Mutating a nanobody against a Bacteroidota HIRAN domain protein

A tyrosine in a helical stretch is the landmark of this site on the target, a HIRAN domain-containing protein from Bacteroidota. It offers a binder both a broad ring to lean on and a backbone to hydrogen-bond with. All structures and binding outcomes described here were predicted by computation rather than measured.

Target sequence: MKRRHFTHFNISGFSYYEGPIVFNDLKIGTELRLVYEPDNKYDPKAVAIYFGDEKLGFVPRSDNNEISKLLEMGHDVFETRVQRIDATQHPENQVGVIVYVKKNDIQSEV

Starting nanobody: EVQVVESGGGLVQPGGSLRLSCAASGFILTPPGAASAWYRQAPGNQHERVAIIYSDGSTRYPDSVKGRFTISRDNAKNTGYLQMNSLKSEDTAVYYCARLRLNLETGEVTEYWGQGTQVTVSS

In silico complex, binder last:
Amino acid sequence: MKRRHFTHFNISGFSYYEGPIVFNDLKIGTELRLVYEPDNKYDPKAVAIYFGDEKLGFVPRSDNNEISKLLEMGHDVFETRVQRIDATQHPENQVGVIVYVKKNDIQSEV
Amino acid sequence: EVQVVESGGGLVQPGGSLRLSCAASGFILTPPGAASAWYRQAPGNQHERVAIIYSDGSTRYPDSVKGRFTISRDNAKNTGYLQMNSLKSEDTAVYYCARLRLNLETGEVTEYWGQGTQVTVSS
Repeated sequence: MKRRHFTHFNISGFSYYEGPIVFNDLKIGTELRLVYEPDNKYDPKAVAIYFGDEKLGFVPRSDNNEISKLLEMGHDVFETRVQRIDATQHPENQVGVIVYVKKNDIQSEV
Repeated sequence: EVQVVESGGGLVQPGGSLRLSCAASGFILTPPGAASAWYRQAPGNQHERVAIIYSDGSTRYPDSVKGRFTISRDNAKNTGYLQMNSLKSEDTAVYYCARLRLNLETGEVTEYWGQGTQVTVSS
């Protein structure tokens, strides 16, 4: 057992941010990066989603409460990947994201 | 009611140019979170965003059209434009204008789409 499903959603704001620029580089299983934005003027729980350096949008506000809390406290427990791609859908529905919680590993610290 | 109407499509030879227009009513491009974008779709292909211009005037393009396509706007006329140069057969598609409003409090995007205009690049 290496990971457990935590949540899944469509990327909020995908059509506005950089997702369309890098769309052809996104595949099912592509790893994404969650970035907590504590200084976000509009949502103090905002969690941005990145592919490399490109901002794709946000975790929907309805799903960001627990994610933002864990990231705020410095817990790197998430594995985030592209779950669904359908280029024929409305742009806000083209990319689904799955978030897993990883099993704790003992760090090889010396 | 927001209405979006594209025009300017047509048949053109490879290497040619076209200028598309996007007239809108009920949507103003100047507020934060507003944007105007052009998408294209060939039969069976994805909706590809080929240009966006944000309320601050900044623009983004995918590599497939960068250097060939230019998005612009005339805020007084509430009209956007897509200048397409050096057209290739791969640019053949229905082109859609979209007006986007990011809800700055929720992160959600509302999209207003036109009916599309056909661009055909054929020798």

Numbering runs sequentially along each chain, with no antibody scheme applied. In the starting model, that tyrosine, target Tyr16, was met by the nanobody's Ala35 in CDR1, Tyr54 in CDR2 and Leu102 in CDR3. Every mutation was in the nanobody, and each variant was built on and compared with the baseline, meaning the best design up to that point.

Leu100→Arg, in CDR3, sharply decreased predicted affinity and was dropped. The leucine had only grazed target Ser15 and Tyr16, and with arginine the complex could not be modelled reliably. Possibly there was too little room, or too little water, for a long charged side chain in that spot.

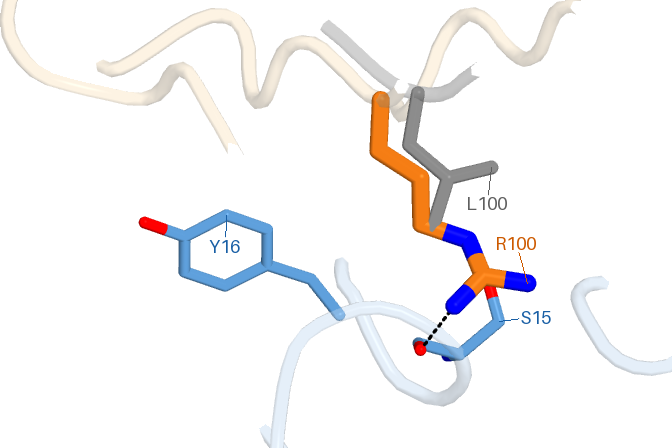
Leu100→Arg beside target Ser15 and Tyr16, with the old side chain in gray, the new one in orange and target residues in blue. The close-ups each come from a single predicted structure, whose polar contacts are dashed; the text follows the consensus of the predictions, so the two can differ.

Arg60→Tyr + Leu102→Tyr also brought a large decrease in predicted affinity. In the baseline, Arg60 of CDR2 formed a salt bridge with target Glu18, while Leu102 rested against target Tyr16 and Tyr17. The variant removed a charge and enlarged a packing residue at once, and it gave no dependable binding geometry, so the two effects could not be separated here.

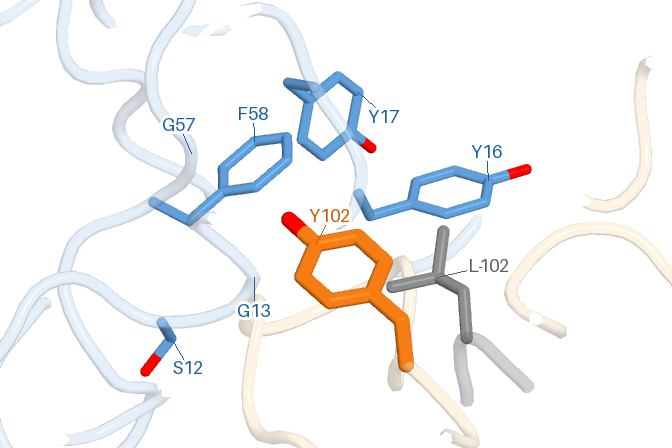
Leu102→Tyr with target Ser12, Gly13, Tyr16, Tyr17 and Phe58.

With Val109→Thr in CDR3, predicted affinity was essentially unchanged, and valine stayed. Valine had touched target Gly13 and Glu92, whereas threonine kept only the Glu92 contact. The two side chains have nearly the same branched shape, which probably made the added hydroxyl easy to accommodate.

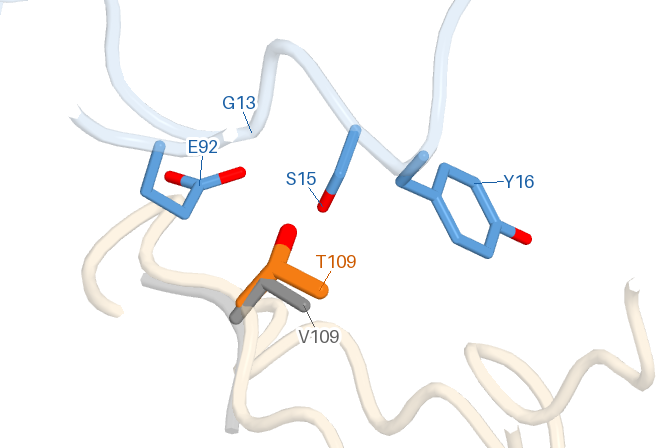
Val109→Thr with target Gly13, Ser15, Tyr16 and Glu92.

Pro32→Glu, in CDR1, increased predicted affinity and became the baseline. Proline had made no lasting contact with the target, but glutamate lay against target Tyr42 and hydrogen-bonded to it. Glutamate is a plausible partner for tyrosine, since its methylenes can touch the ring and its carboxylate can accept a bond from the hydroxyl. That extra reach likely explained the gain.

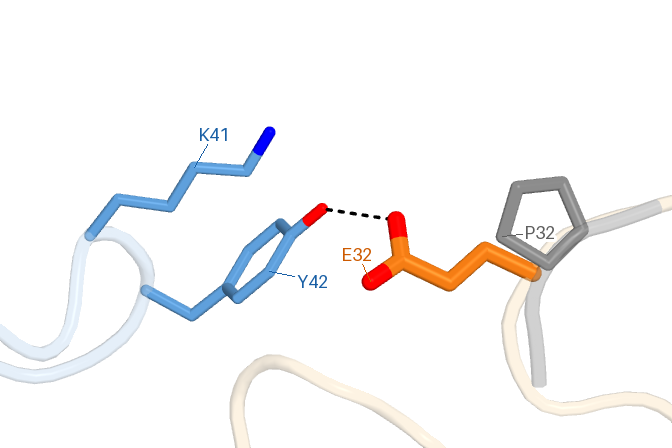
Pro32→Glu near target Lys41 and Tyr42.

Tyr54→Phe left predicted affinity about level and was not adopted. Removing the hydroxyl cost the hydrogen bond to the backbone of target Tyr16, but the ring still pressed on that residue, and nanobody Trp113 picked up a hydrogen bond to target His90. The hydroxyl therefore looked dispensable, although the new bond may have offset its loss.

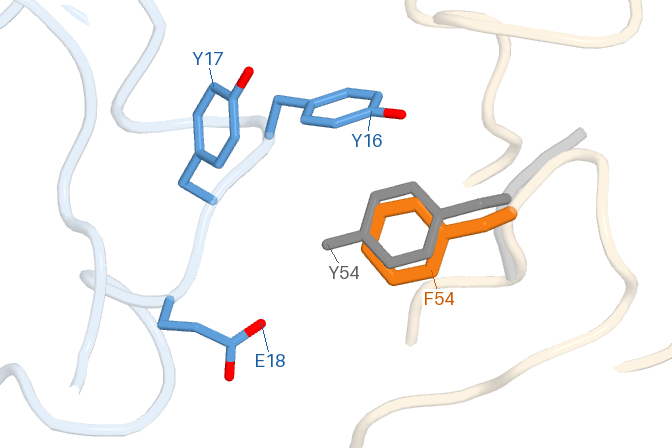
Tyr54→Phe with target Tyr16, Tyr17 and Glu18.

Tyr54→Met, at the same position, decreased predicted affinity. Like phenylalanine, methionine stayed in contact with target Tyr16 and lacked the backbone hydrogen bond. The difference between them suggested that a flat, rigid ring suited this surface better than a flexible hydrophobic chain.

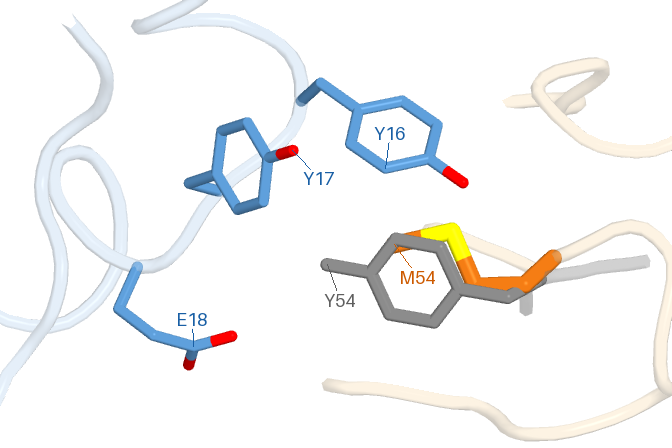
Tyr54→Met with target Tyr16, Tyr17 and Glu18.

Arg60→Tyr, this time alone, produced a steep decrease in predicted affinity. Arginine had paired with target Glu18 and leaned on Ile21, while tyrosine found no stable partner. CDR3 contacts shifted as well: Leu102 left target Tyr17, and Glu105 and Gly107 lost their backbone hydrogen bonds to target Arg61 and Gly13. New contacts from nanobody His47, Leu100 and Thr106 did not make up for this. The salt bridge may have helped to seat the whole nanobody.

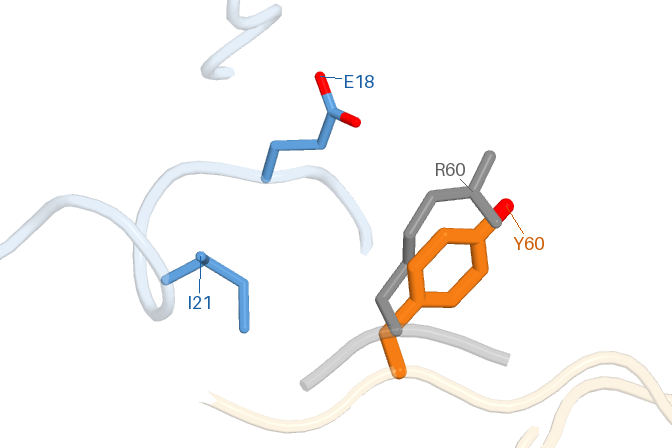
Arg60→Tyr near target Glu18 and Ile21.

Leu104→Met + Glu105→Val increased predicted affinity, and both CDR3 mutations joined Glu32 in the baseline. Methionine sat against target Tyr42 as leucine had. Glu105 had hydrogen-bonded through its backbone to target Arg61, whereas valine only brushed Tyr42, Asp43 and Arg61. Elsewhere, nanobody Gln41 gained a hydrogen bond to the backbone of target Thr88, and Val109 lost touch with target Glu92. These contacts did not clearly explain the gain. Removing a negative charge near Asp43 might have helped, but neither mutation was tested alone.

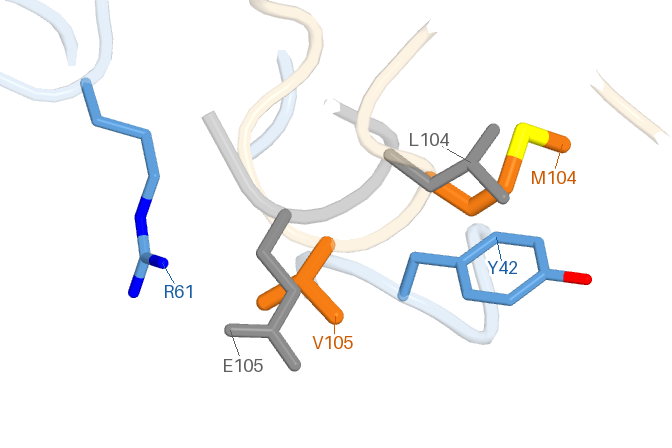
Leu104→Met + Glu105→Val with target Tyr42 and Arg61.

After Ala34→Pro in CDR1, predicted affinity decreased greatly. Alanine had made only glancing contact with target Tyr16, and proline made none that persisted. Nearby Glu32 lost its hydrogen bond to target Tyr42, although Trp113 came to rest on target His90. Proline restricts the backbone and has no amide hydrogen, so it may have distorted the loop that presented Glu32.

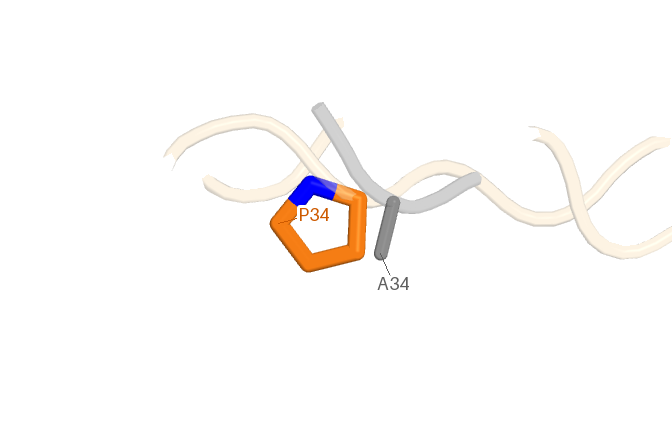
Ala34→Pro, with no target residue close enough to be drawn.

Arg60→Trp + Met104→Lys decreased predicted affinity by a wide margin. The old residues had supplied the salt bridge to target Glu18 and the packing against Ile21 and Tyr42, and the variant had no trustworthy placement on the target. Losing the charge at position 60 was a likely cause, given the earlier tyrosine result, but a charged lysine beside Tyr42 could have contributed.

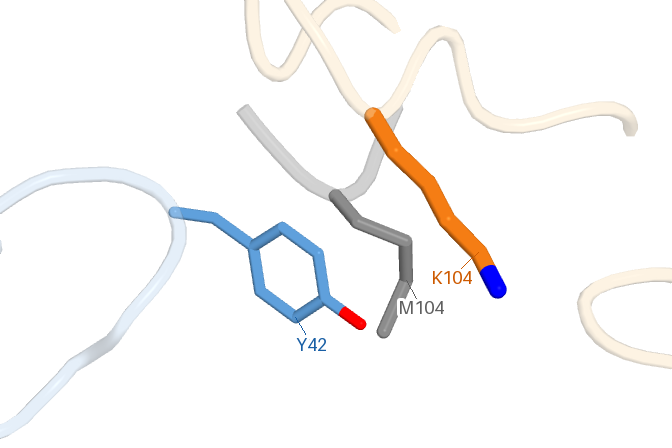
Met104→Lys near target Tyr42, with the variant laid onto the baseline's pose.

Glu111→Ala, in CDR3, led to a large decrease in predicted affinity. The glutamate sat close to target Glu92, an apparent charge conflict, but it also hydrogen-bonded to target Ser15 and His90. Alanine held on to nothing, and the framework contacts rearranged, with Gln41 and His47 losing hydrogen bonds and Gln46 gaining one to target Asn24. The glutamate's bonds seemed to be worth more than any repulsion cost.

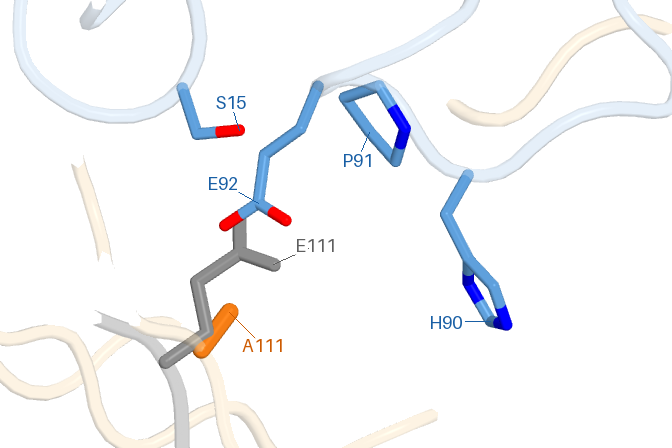
Glu111→Ala with target Ser15, His90, Pro91 and Glu92.

Tyr54→Met was tried again, now on the baseline carrying Met104 and Val105, and predicted affinity decreased sharply. Once more, methionine touched target Tyr16 without bonding to its backbone, and this time the link from nanobody Gln41 to target Thr88 also disappeared. A loss in two backgrounds strengthened the case that methionine was a poor stand-in for the ring.

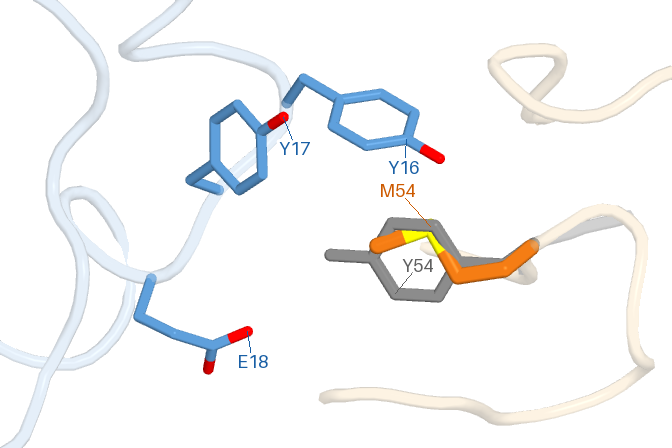
Tyr54→Met alongside target Tyr16, Tyr17 and Glu18.

For Ala35→Tyr, the result was a severe decrease in predicted affinity. The small alanine had been tucked against target Tyr16, and no convincing complex emerged with tyrosine in its place. The simplest reading was that the larger side chain took up space the target's own ring needed.

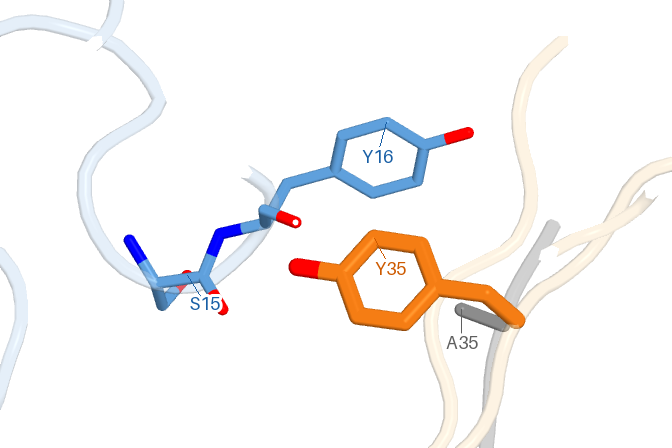
Ala35→Tyr with target Ser15 and Tyr16, the variant superimposed on the baseline's pose.

Tyr54→Pro + Gly107→Val made little difference to predicted affinity, so the baseline stood. Proline kept only a faint contact with target Tyr16. In CDR3, where glycine had skimmed target Ser12, Gly13 and Phe58, valine settled against Ser12 and Phe58 and made a backbone-to-backbone hydrogen bond with Gly13. Val109 regained target Glu92, while some framework contacts were lost. A gain at position 107 may have balanced the loss of the ring at 54, though the pair could not prove it.

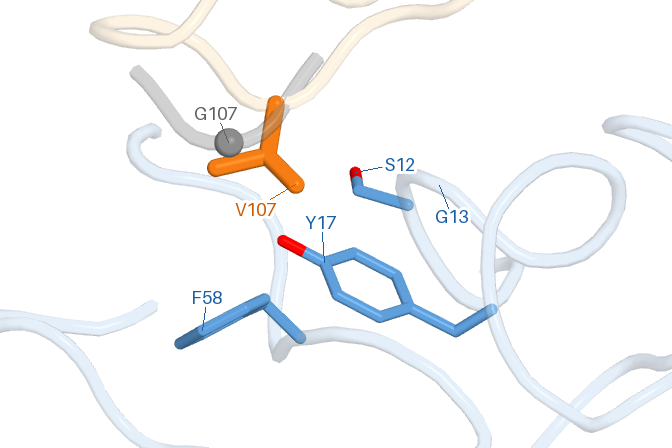
Gly107→Val with target Ser12, Gly13, Tyr17 and Phe58.

Gly107→His gave a large increase in predicted affinity and was carried forward. In place of glycine's light touch, histidine nestled against target Asp43, Phe58 and Arg61, hydrogen-bonded to Asp43, and paired its backbone with that of Gly13. An imidazole ring is both flat and polar, which probably suited this mix of aromatic and charged neighbours. Farther away, Glu32 added packing on target Tyr42, Arg60 a salt bridge to target Glu54, and Glu111 a contact with target Pro91. Framework residues Tyr39, Gln41 and Gln46 gave up contacts, which suggested that those were not essential.

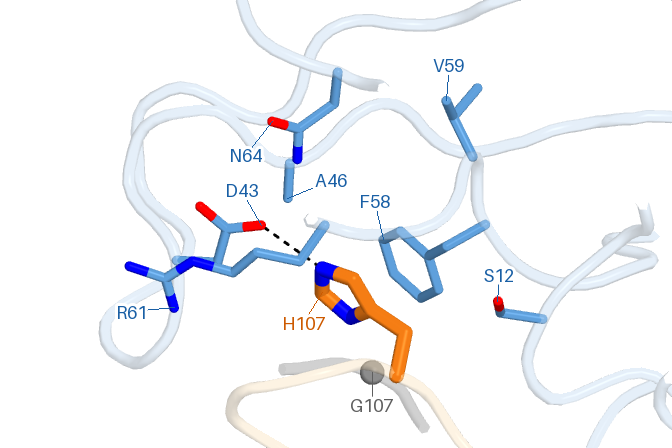
Gly107→His with target Ser12, Asp43, Phe58, Arg61 and their neighbours.

With Arg60→Lys, predicted affinity held roughly steady, and arginine was retained. Lysine preserved the packing and salt bridge with target Glu18 but not the bridge to target Glu54. Set beside the tyrosine and tryptophan variants, this pointed to a positive charge within reach of Glu18 as the main requirement.

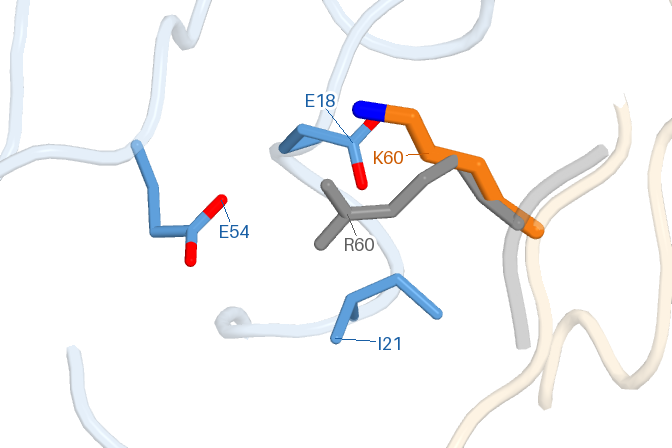
Arg60→Lys with target Glu18, Ile21 and Glu54.

Ala35→Ile + Tyr54→Gly strongly decreased predicted affinity. Both original residues had lain against target Tyr16, and the variant could not be positioned with any certainty. Added bulk at 35 and a missing ring at 54 could each have spoiled the fit around that tyrosine.

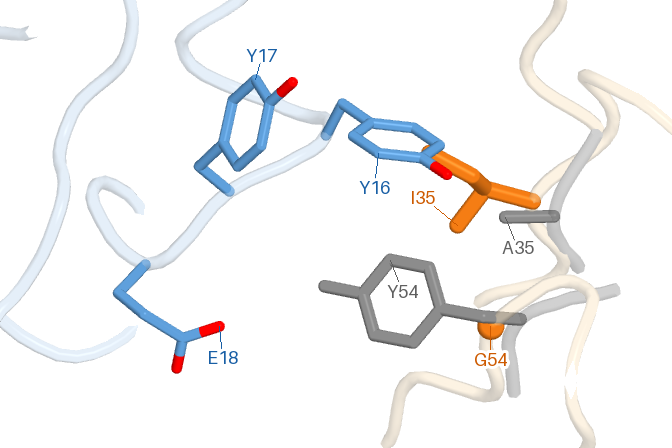
Ala35→Ile + Tyr54→Gly with target Tyr16, Tyr17 and Glu18, the variant overlaid on the baseline's pose.

Tyr54→Asn + Thr106→Ser decreased predicted affinity and was set aside. Asparagine lost the hydrogen bond to the backbone of target Tyr16 and scarcely reached that residue. In CDR3, serine made the same marginal contacts with target Ser12 and Arg61 as threonine had. Position 54 was thus the likelier source of the loss, although it was not isolated.

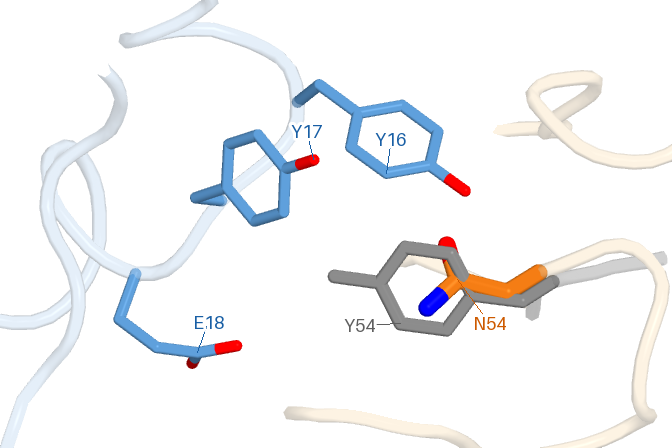
Tyr54→Asn with target Tyr16, Tyr17 and Glu18.

The best design overall carried Pro32→Glu + Leu104→Met + Glu105→Val + Gly107→His. Its predicted affinity was far above that of the starting nanobody, and its interface was modelled with confidence.

Final nanobody: EVQVVESGGGLVQPGGSLRLSCAASGFILTPEGAASAWYRQAPGNQHERVAIIYSDGSTRYPDSVKGRFTISRDNAKNTGYLQMNSLKSEDTAVYYCARLRLNMVTHEVTEYWGQGTQVTVSS

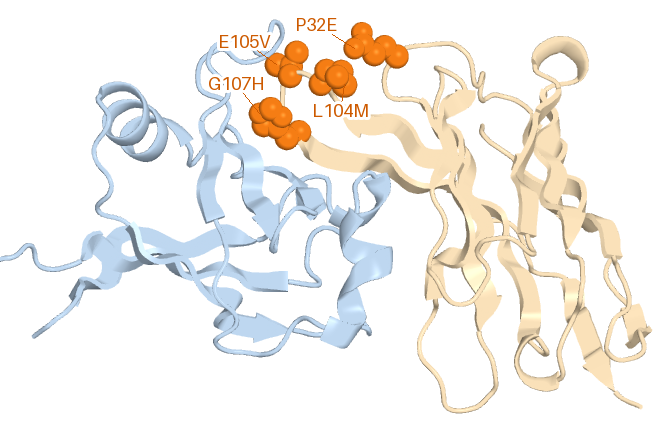
The whole final complex, with the target in pale blue, the nanobody in pale orange and the side chains that differ from the start as orange spheres.

Taken together, the predictions favored a close fit around target Tyr16, built from a small residue at nanobody position 35, leucines at 100 and 102, and an aromatic ring at 54, where tyrosine and phenylalanine both served. They also favored arginine or lysine at 60 facing target Glu18, and glutamate at 111 bonding to target Ser15. Framework Arg49 held the backbone of target Ser15 and Tyr17 in both the starting and final models, but it was never varied.

The predicted gains came along the target's loops. Histidine at 107 against Asp43, Phe58 and Arg61 gave the largest, and glutamate at 32 beside Tyr42 also helped. So did the pairing of methionine at 104 with valine at 105, which in the final model lay on target Tyr42 and Arg61 respectively. The changes to avoid, by these predictions, were bulk at 35, arginine at 100, proline at 34, an uncharged aromatic at 60, trimming Glu111 to alanine, and giving up the ring at 54 with nothing to compensate.